A site built from β-strands and their connecting loops poses a mixed chemical problem. Exposed backbone groups need hydrogen-bond partners, charged side chains resist being stripped of water, and the nonpolar patches between them need a close fit. The target here, a bacterial cyclophilin-like domain-containing protein, presents such a surface to a nanobody.

Target sequence: MSAACPAAAAEKLTITVTVAGKSFTIVLDDSVTTRALTARLPLELRMSDLNGNEKYAALGAPLPTRSERPGQIRAGDFMLFGDDCLVLFYETFPSAYSYTHLGRADDPEGLSQALGDGDVTVLFERKR

Starting nanobody: QVQLQESGGGLVQPGGSLRLSCAASGSLYYFNTMGWYRQTPGNQRELVATITSLGNTYYADSLKGRFTISRENAENTVYLQMNSLKPEDTAIYYCKYRAYYGDGDTEDYWGQGTQVTVSS

Structure prediction before any mutation:
Amino acid sequence: MSAACPAAAAEKLTITVTVAGKSFTIVLDDSVTTRALTARLPLELRMSDLNGNEKYAALGAPLPTRSERPGQIRAGDFMLFGDDCLVLFYETFPSAYSYTHLGRADDPEGLSQALGDGDVTVLFERKR
Amino acid sequence: QVQLQESGGGLVQPGGSLRLSCAASGSLYYFNTMGWYRQTPGNQRELVATITSLGNTYYADSLKGRFTISRENAENTVYLQMNSLKPEDTAIYYCKYRAYYGDGDTEDYWGQGTQVTVSS
Repeated sequence: MSAACPAAAAEKLTITVTVAGKSFTIVLDDSVTTRALTARLPLELRMSDLNGNEKYAALGAPLPTRSERPGQIRAGDFMLFGDDCLVLFYETFPSAYSYTHLGRADDPEGLSQALGDGDVTVLFERKR
Repeated sequence: QVQLQESGGGLVQPGGSLRLSCAASGSLYYFNTMGWYRQTPGNQRELVATITSLGNTYYADSLKGRFTISRENAENTVYLQMNSLKPEDTAIYYCKYRAYYGDGDTEDYWGQGTQVTVSS
């Protein structure tokens, strides 16, 4: 009797981000905030560029927050600013601001290239 | 300061339609969310629909499909098209404008409200 696999190996909580026809994965924290976010997916958001280091969009309705100062932002970080603004970072820099951490892209360089300059439309979906 | 001027409320029969408008003026912000909330006596204001200056929308689940929010950015005006109205949609509808500051702070501005009454 070979018992099957170990009981439930935890899978990463992930979402798919599609930009300019290319798909990327963000690995999410498992939190009240990210569960609330995933309950709203799919989301197609027009995101604006800020400071040459991030794209952001307001959701228009709040998510739970647990804001902390990361001290350092890394390219690929996915954050909530305030209670309803999603932020995708594509540059690494020090920051004094507070965010609720949501997750991180597994291919930050590829995502940064696809995001491009200016406003961009980003589709956020639950991974199958 | 942001000032909000609402219009379009009134009395309508069940199944009817109304279109609310809200024009923002004053010291406006490039990044903002405008939207509609509604309130019945004795209850808190509940979100109906919001739309950002970039066109991203959100609708309360119970209202999806009957109401449509849109905006005209050149005139800083938001609209709420309400179709298939039901008596339970009777409420005071408030426009809200949320400004987003670069330091993470936000500021909310509210209109005076416009009454919508759905009665047979």

Residues are numbered sequentially along each chain, not by an antibody scheme. Each candidate is made from the template, the best design so far, and compared with it. All structures are modelled, and every verdict on binding is predicted from them rather than measured.

## Candidate 1

The nanobody receives N to F at position 56, in CDR2, and D to E at position 103, in CDR3. Predicted binding is far weaker. In the template, N56 rests against target L45 and R46 and hydrogen-bonds to the R46 backbone, while D103 only grazes target F81 and Y97. Phenylalanine cannot supply that bond, which may explain the loss, but the candidate has no reliable modelled placement to inspect.

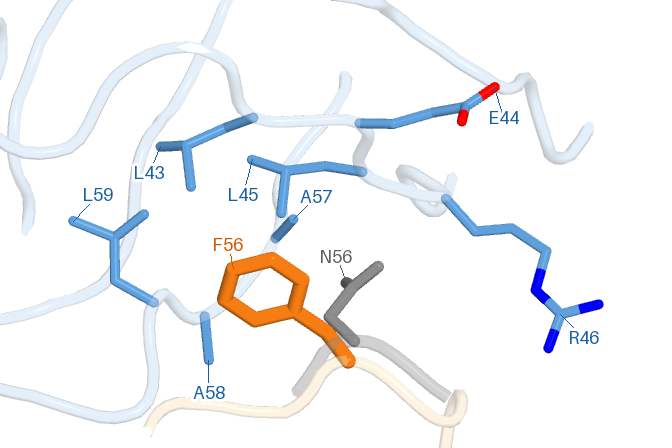
N to F at position 56 near target L45 and R46, with the old side chain gray, the new one orange and target residues blue. These views use one predicted model apiece and draw its polar contacts as dashes; the text counts only contacts that most of the models share.

## Candidate 2

With N to D at position 56 and Y to R at position 100, the nanobody is predicted to bind much more weakly. Y100, in CDR3, lies against target A58 and D84 and hydrogen-bonds to the latter. Arginine might seem a natural partner for aspartate, but it gives up the rigid ring, while D56 lacks asparagine's side-chain donor. Either could matter, and the new contacts are uncertain.

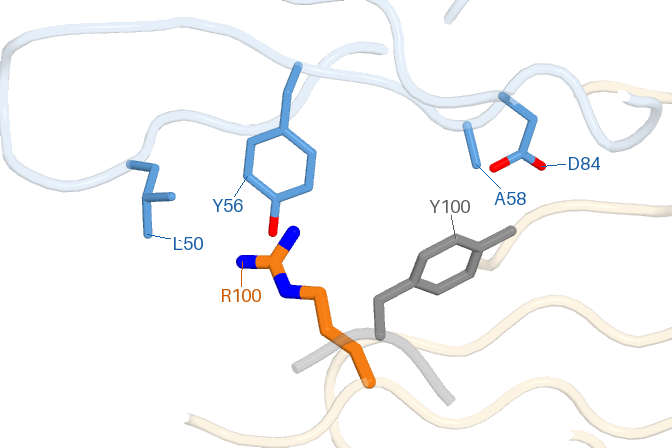
Y to R at position 100, overlaid on the template's pose near target A58 and D84.

## Candidate 3

Y to T at position 58, in CDR2, is paired with D to T at position 103. The result is a far poorer predicted binder. The binder's Y58 reaches target R40 and A61, a span that threonine is probably too short to cover. No dependable complex emerges, so the part played by T103 stays open.

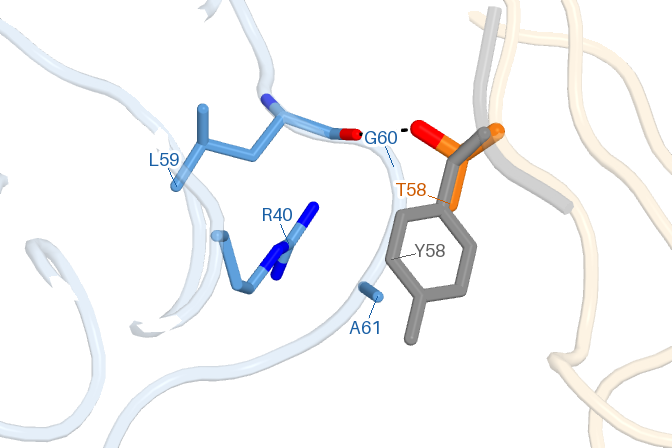
Y to T at position 58 beside target R40, G60 and A61.

## Candidate 4

The mutations are N to Q at position 56 and Y to F at position 100. The modelled interaction gets much weaker, leaving no trustworthy docked arrangement. Glutamine carries the amide that bonded to target R46 one carbon farther out, and phenylalanine lacks the hydroxyl suited to target D84. Precise polar geometry appears to matter at one or both positions.

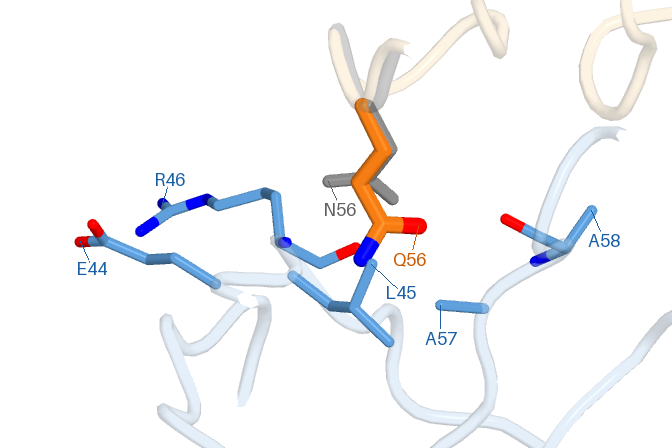
N to Q at position 56, overlaid on the template's pose near target L45 and R46.

## Candidate 5

Within CDR2, T to S at position 52 accompanies Y to F at position 58. This candidate is predicted to bind more tightly and becomes the template. S52 only brushes target A58, against which T52 sat. The ring at binder position 58 keeps target A61 and now meets G60 in place of R40, while binder F31 gains contact with target C85. Trimming a methyl and a hydroxyl may let the surfaces settle together, though neither mutation can take sole credit.

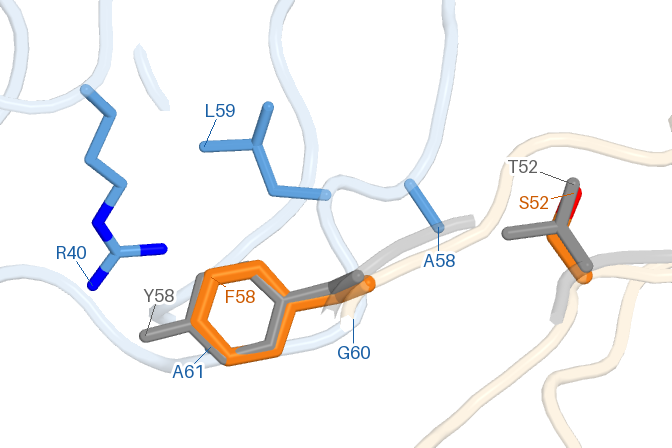
Y to F at position 58 and T to S at position 52 near target R40, A58, G60 and A61.

## Candidate 6

L to N at position 54, in CDR2, and T to V at position 106, in CDR3, are together predicted to improve binding. Both are carried forward. L54 lay across target R46, M47 and S48, whereas N54 hydrogen-bonds to target S48 and the backbone of target Y56. A small amide plausibly suits these polar groups better than a hydrocarbon does. V106 lightly touches target G82, where T106 had no lasting contact. The gain comes even though binder T50 loses its hydrogen bond to the target G60 backbone.

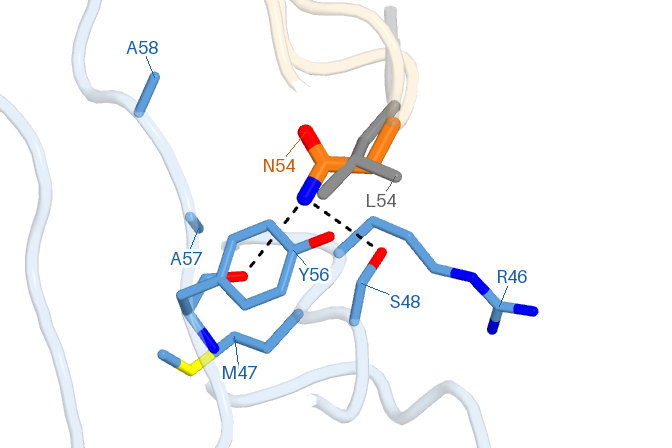
L to N at position 54 among target R46, M47, S48 and Y56.

## Candidate 7

F to W at position 31, in CDR1, comes with N to E at position 54. Predicted binding is much weaker. W31 keeps target Y56 and C85 but loses the contact F31 made with target A58. E54 forfeits the hydrogen bonds of N54 and merely skims target R46, S48 and Y56. Glutamate is longer and its carboxylate cannot donate a hydrogen bond, a likely cost alongside the altered ring packing.

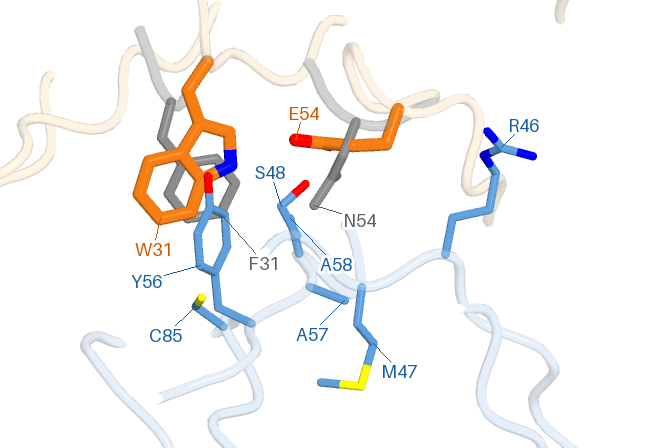
N to E at position 54 and F to W at position 31 near target S48, Y56 and C85.

## Candidate 8

Combining F to L at position 31 with N to L at position 56 gives a much poorer predicted binder. Its position on the target is unresolved. Leucine offers less surface than F31 did to target Y56, A58 and C85. At binder position 56 it roughly matches asparagine in size, but its side chain cannot bond to the target R46 backbone. Both losses may contribute.

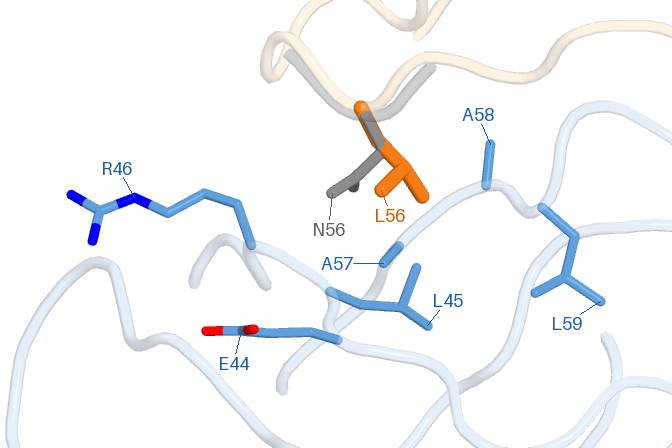
N to L at position 56, overlaid on the template's pose near target L45 and R46.

## Candidate 9

CDR3 takes Y to K at position 100 and D to Y at position 103. The pair is predicted to impair binding severely. Y100 covers target A58, D84 and C85 in the template, whereas D103 scarcely reaches target Y97. The candidate cannot be placed with confidence, but as with arginine earlier, a flexible cation may be a poor substitute for a hydrogen-bonding ring.

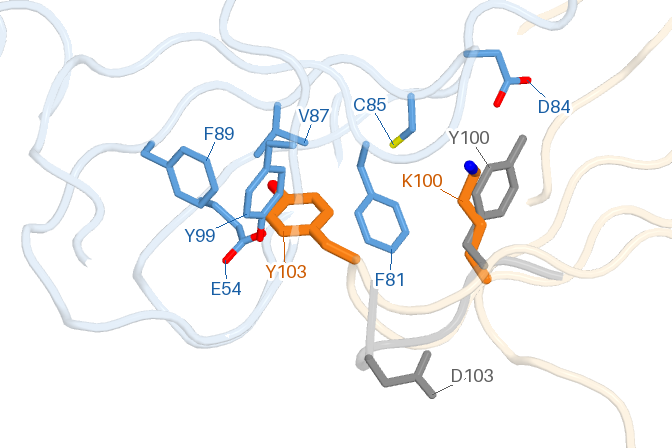
D to Y at position 103 and Y to K at position 100, overlaid on the template's pose near target F81, D84 and C85.

## Candidate 10

After N to Y at position 56 and R to Y at position 98, the modelled interaction gets far weaker. R98, in CDR3, forms salt bridges with target D83 and D84, which neutral tyrosine cannot reproduce. A bulky ring also replaces the amide that bonded to target R46. With no credible bound structure, these probable costs cannot be separated.

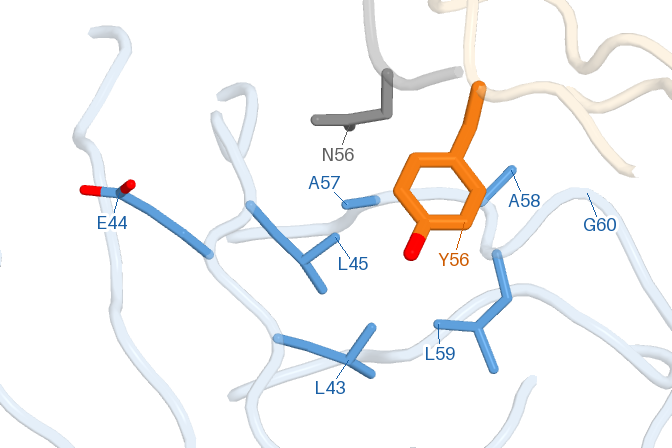
N to Y at position 56 near target E44, L45 and A57.

## Candidate 11

This candidate carries Y to F at position 30, in CDR1, and N to D at position 56. It is predicted to bind more weakly. F30 loses the faint contact Y30 had with target Y56. D56 retains the packing against target L45 and R46 and the backbone hydrogen bond, and even adds a salt bridge to R46. The contacts do not readily explain the decline, though partly burying a charge may cost more than the bridge repays.

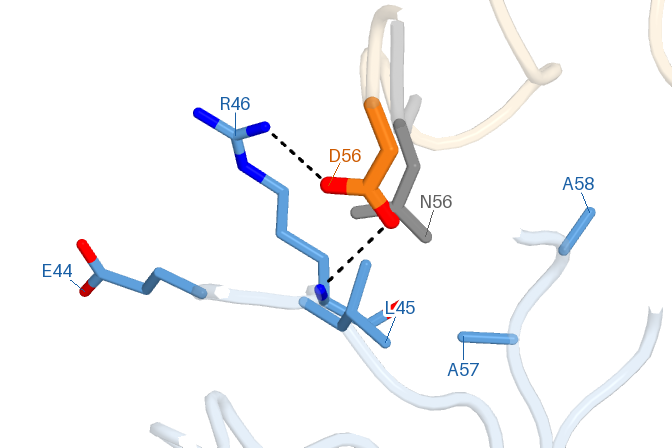
N to D at position 56 beside target E44, L45 and R46.

## Candidate 12

In CDR3, G to I at position 102 joins E to Y at position 107. Predicted binding is stronger, and both mutations enter the template. G102 grazed target Y97, E107 had no stable partner, and neither replacement touches the target consistently. Binder V106, however, now nestles against target F81. The benefit may be indirect, through the shape or charge of the loop.

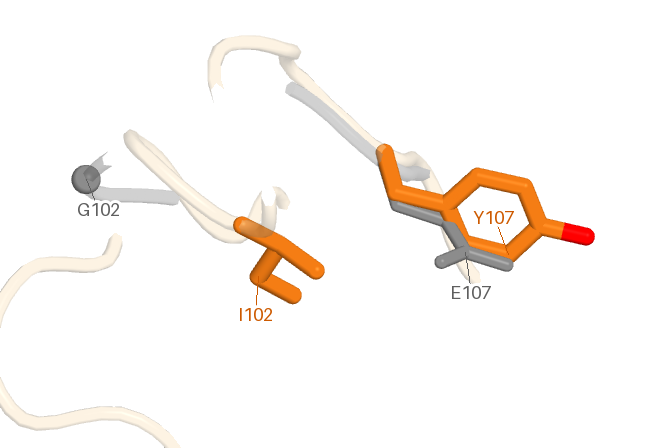
G to I at position 102 and E to Y at position 107, with the old binder overlaid on the new pose and no target residue near enough to draw.

## Candidate 13

N to M at position 56 and F to H at position 58 yield a far poorer predicted binder, with no reliable orientation on the target. In the current template, F58 lies against target R40, G60 and A61. Histidine is smaller and more polar, so it may cover this patch less well, while methionine lacks the amide that engages the target R46 backbone.

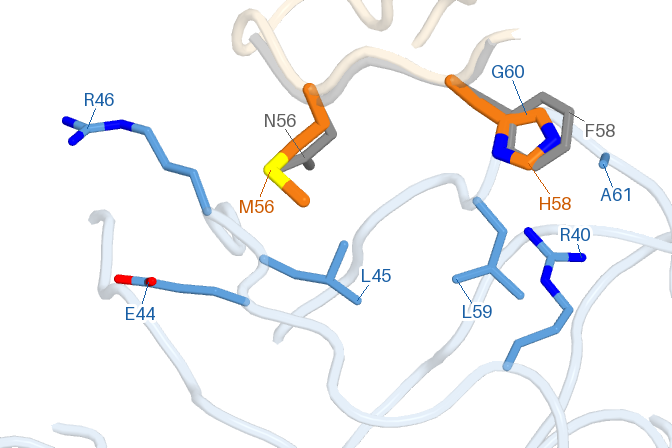
N to M at position 56 and F to H at position 58, overlaid on the template's pose near target R40, R46 and A61.

## Candidate 14

Here Y to Q at position 30 is combined with N to H at position 54. The modelled interaction gets weaker. Template N54 now bonds to the backbones of target R46 and Y56 as well as to S48. H54 presses against these residues but keeps only the S48 bond, suggesting that packing does not replace backbone recognition. Q30 also loses the light touch on target Y56. Elsewhere, binder Y100 leaves target F81, and binder T50 regains its bond to target G60.

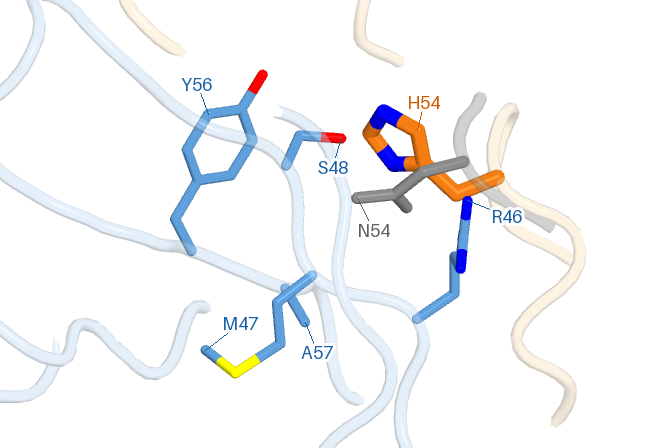
N to H at position 54 among target R46, S48 and Y56.

## Candidate 15

Together, N to D at position 56 and Y to H at position 100 are predicted to impair binding greatly. No convincing complex is modelled. Histidine probably cannot both cover target A58, F81, D84 and C85 and hydrogen-bond to D84 as tyrosine does. D56 kept its contacts in candidate 11, which casts suspicion on H100, although the templates differ.

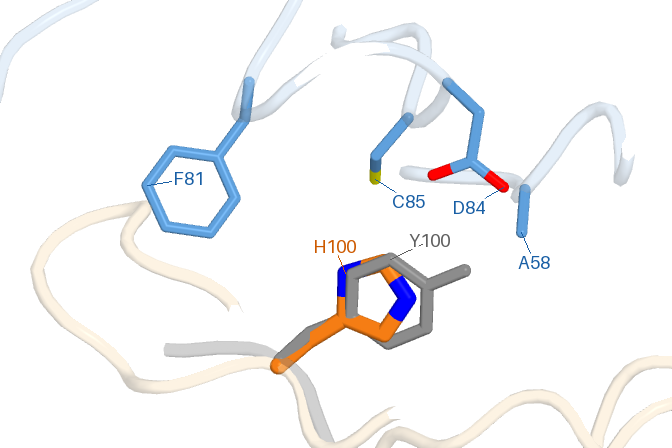
Y to H at position 100, overlaid on the template's pose near target A58, F81, D84 and C85.

## Candidate 16

CDR2 receives T to A at position 50 and F to T at position 58, and predicted binding is weaker. A50 still sits against target G60, as T50 did. T58 hydrogen-bonds to the backbone of target L59 but surrenders the ring's contacts with target R40, G60 and A61. The new bond apparently does not make up for the lost surface.

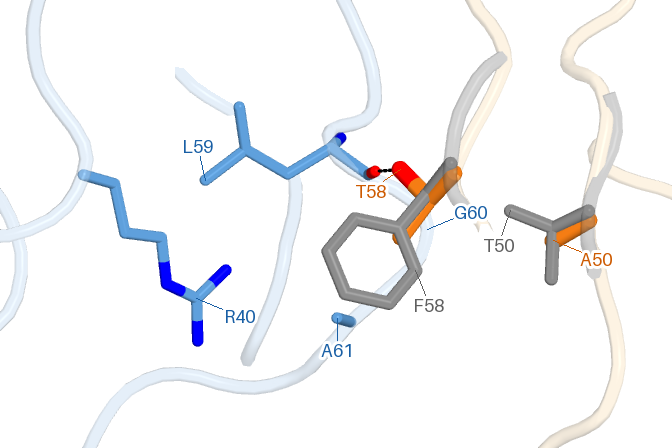
F to T at position 58 and T to A at position 50 near target R40, L59, G60 and A61.

## Candidate 17

With N to Q at position 54 and F to Q at position 58, the nanobody is predicted to bind far more weakly. Q54 bonds to target S48 and the backbones of target Y56 and A58 and touches A57, but loses the bond to R46. Q58 keeps only target A61. Binder T50 recovers its bond to target G60, yet binder L47 loses target A61 and binder Y100 loses target F81 and C85. The added hydrogen bonding seems to come at the expense of packing across the interface.

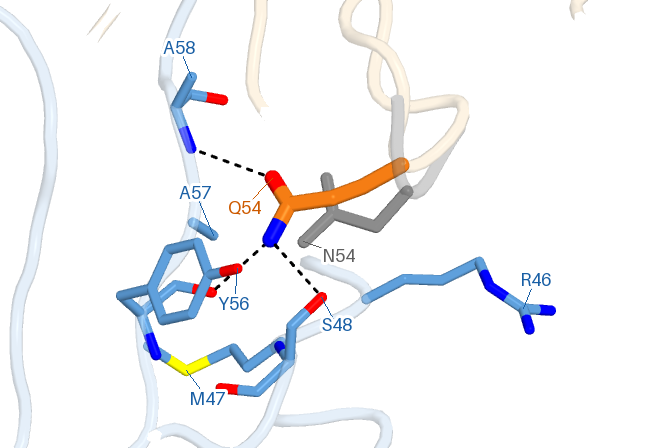
N to Q at position 54 near target S48, Y56, A57 and A58.

## The resulting design

Candidate 12 is the best overall and is predicted to bind far more tightly than the starting nanobody, with a confidently modelled interface. It carries T to S at position 52, L to N at position 54, Y to F at position 58, G to I at position 102, T to V at position 106 and E to Y at position 107.

Final sequence: QVQLQESGGGLVQPGGSLRLSCAASGSLYYFNTMGWYRQTPGNQRELVATISSNGNTFYADSLKGRFTISRENAENTVYLQMNSLKPEDTAIYYCKYRAYYIDGDVYDYWGQGTQVTVSS

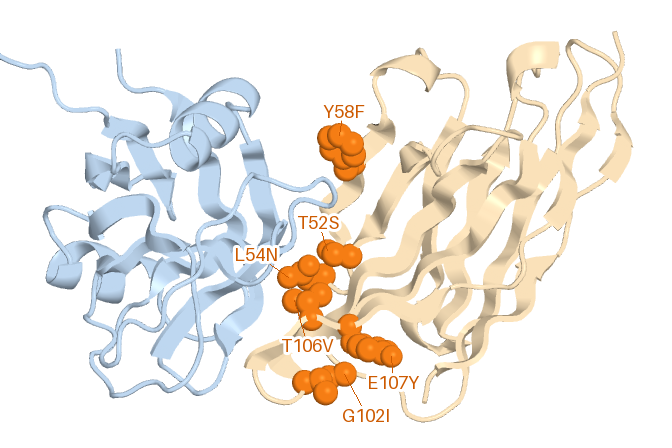
The whole final complex, with the target pale blue, the binder pale orange and side chains that differ from the start as orange spheres.

Because mutations came in pairs, preferences at single positions are inferences. In CDR2, the predictions favor short, neutral amides: N54 for target S48 and the backbones of target R46 and Y56, and N56 for the R46 backbone. Beside them, they favor a nonpolar ring, F58, over target R40, G60 and A61, supported by binder T50 and framework L47.

Across the rest of the site, the predictions favor binder F31 against target Y56, A58 and C85, and a positive R98 for target D83 and D84. Binder Y100 supplies both aromatic packing and a hydrogen bond to D84, while the small, nonpolar V106 meets target F81.

The predictions argue against lengthening, charging or removing the amides at binder positions 54 and 56, putting smaller polar residues at position 58, or replacing Y100, even with a cation. On this surface, an extra salt bridge or hydrogen bond does not by itself ensure stronger predicted binding.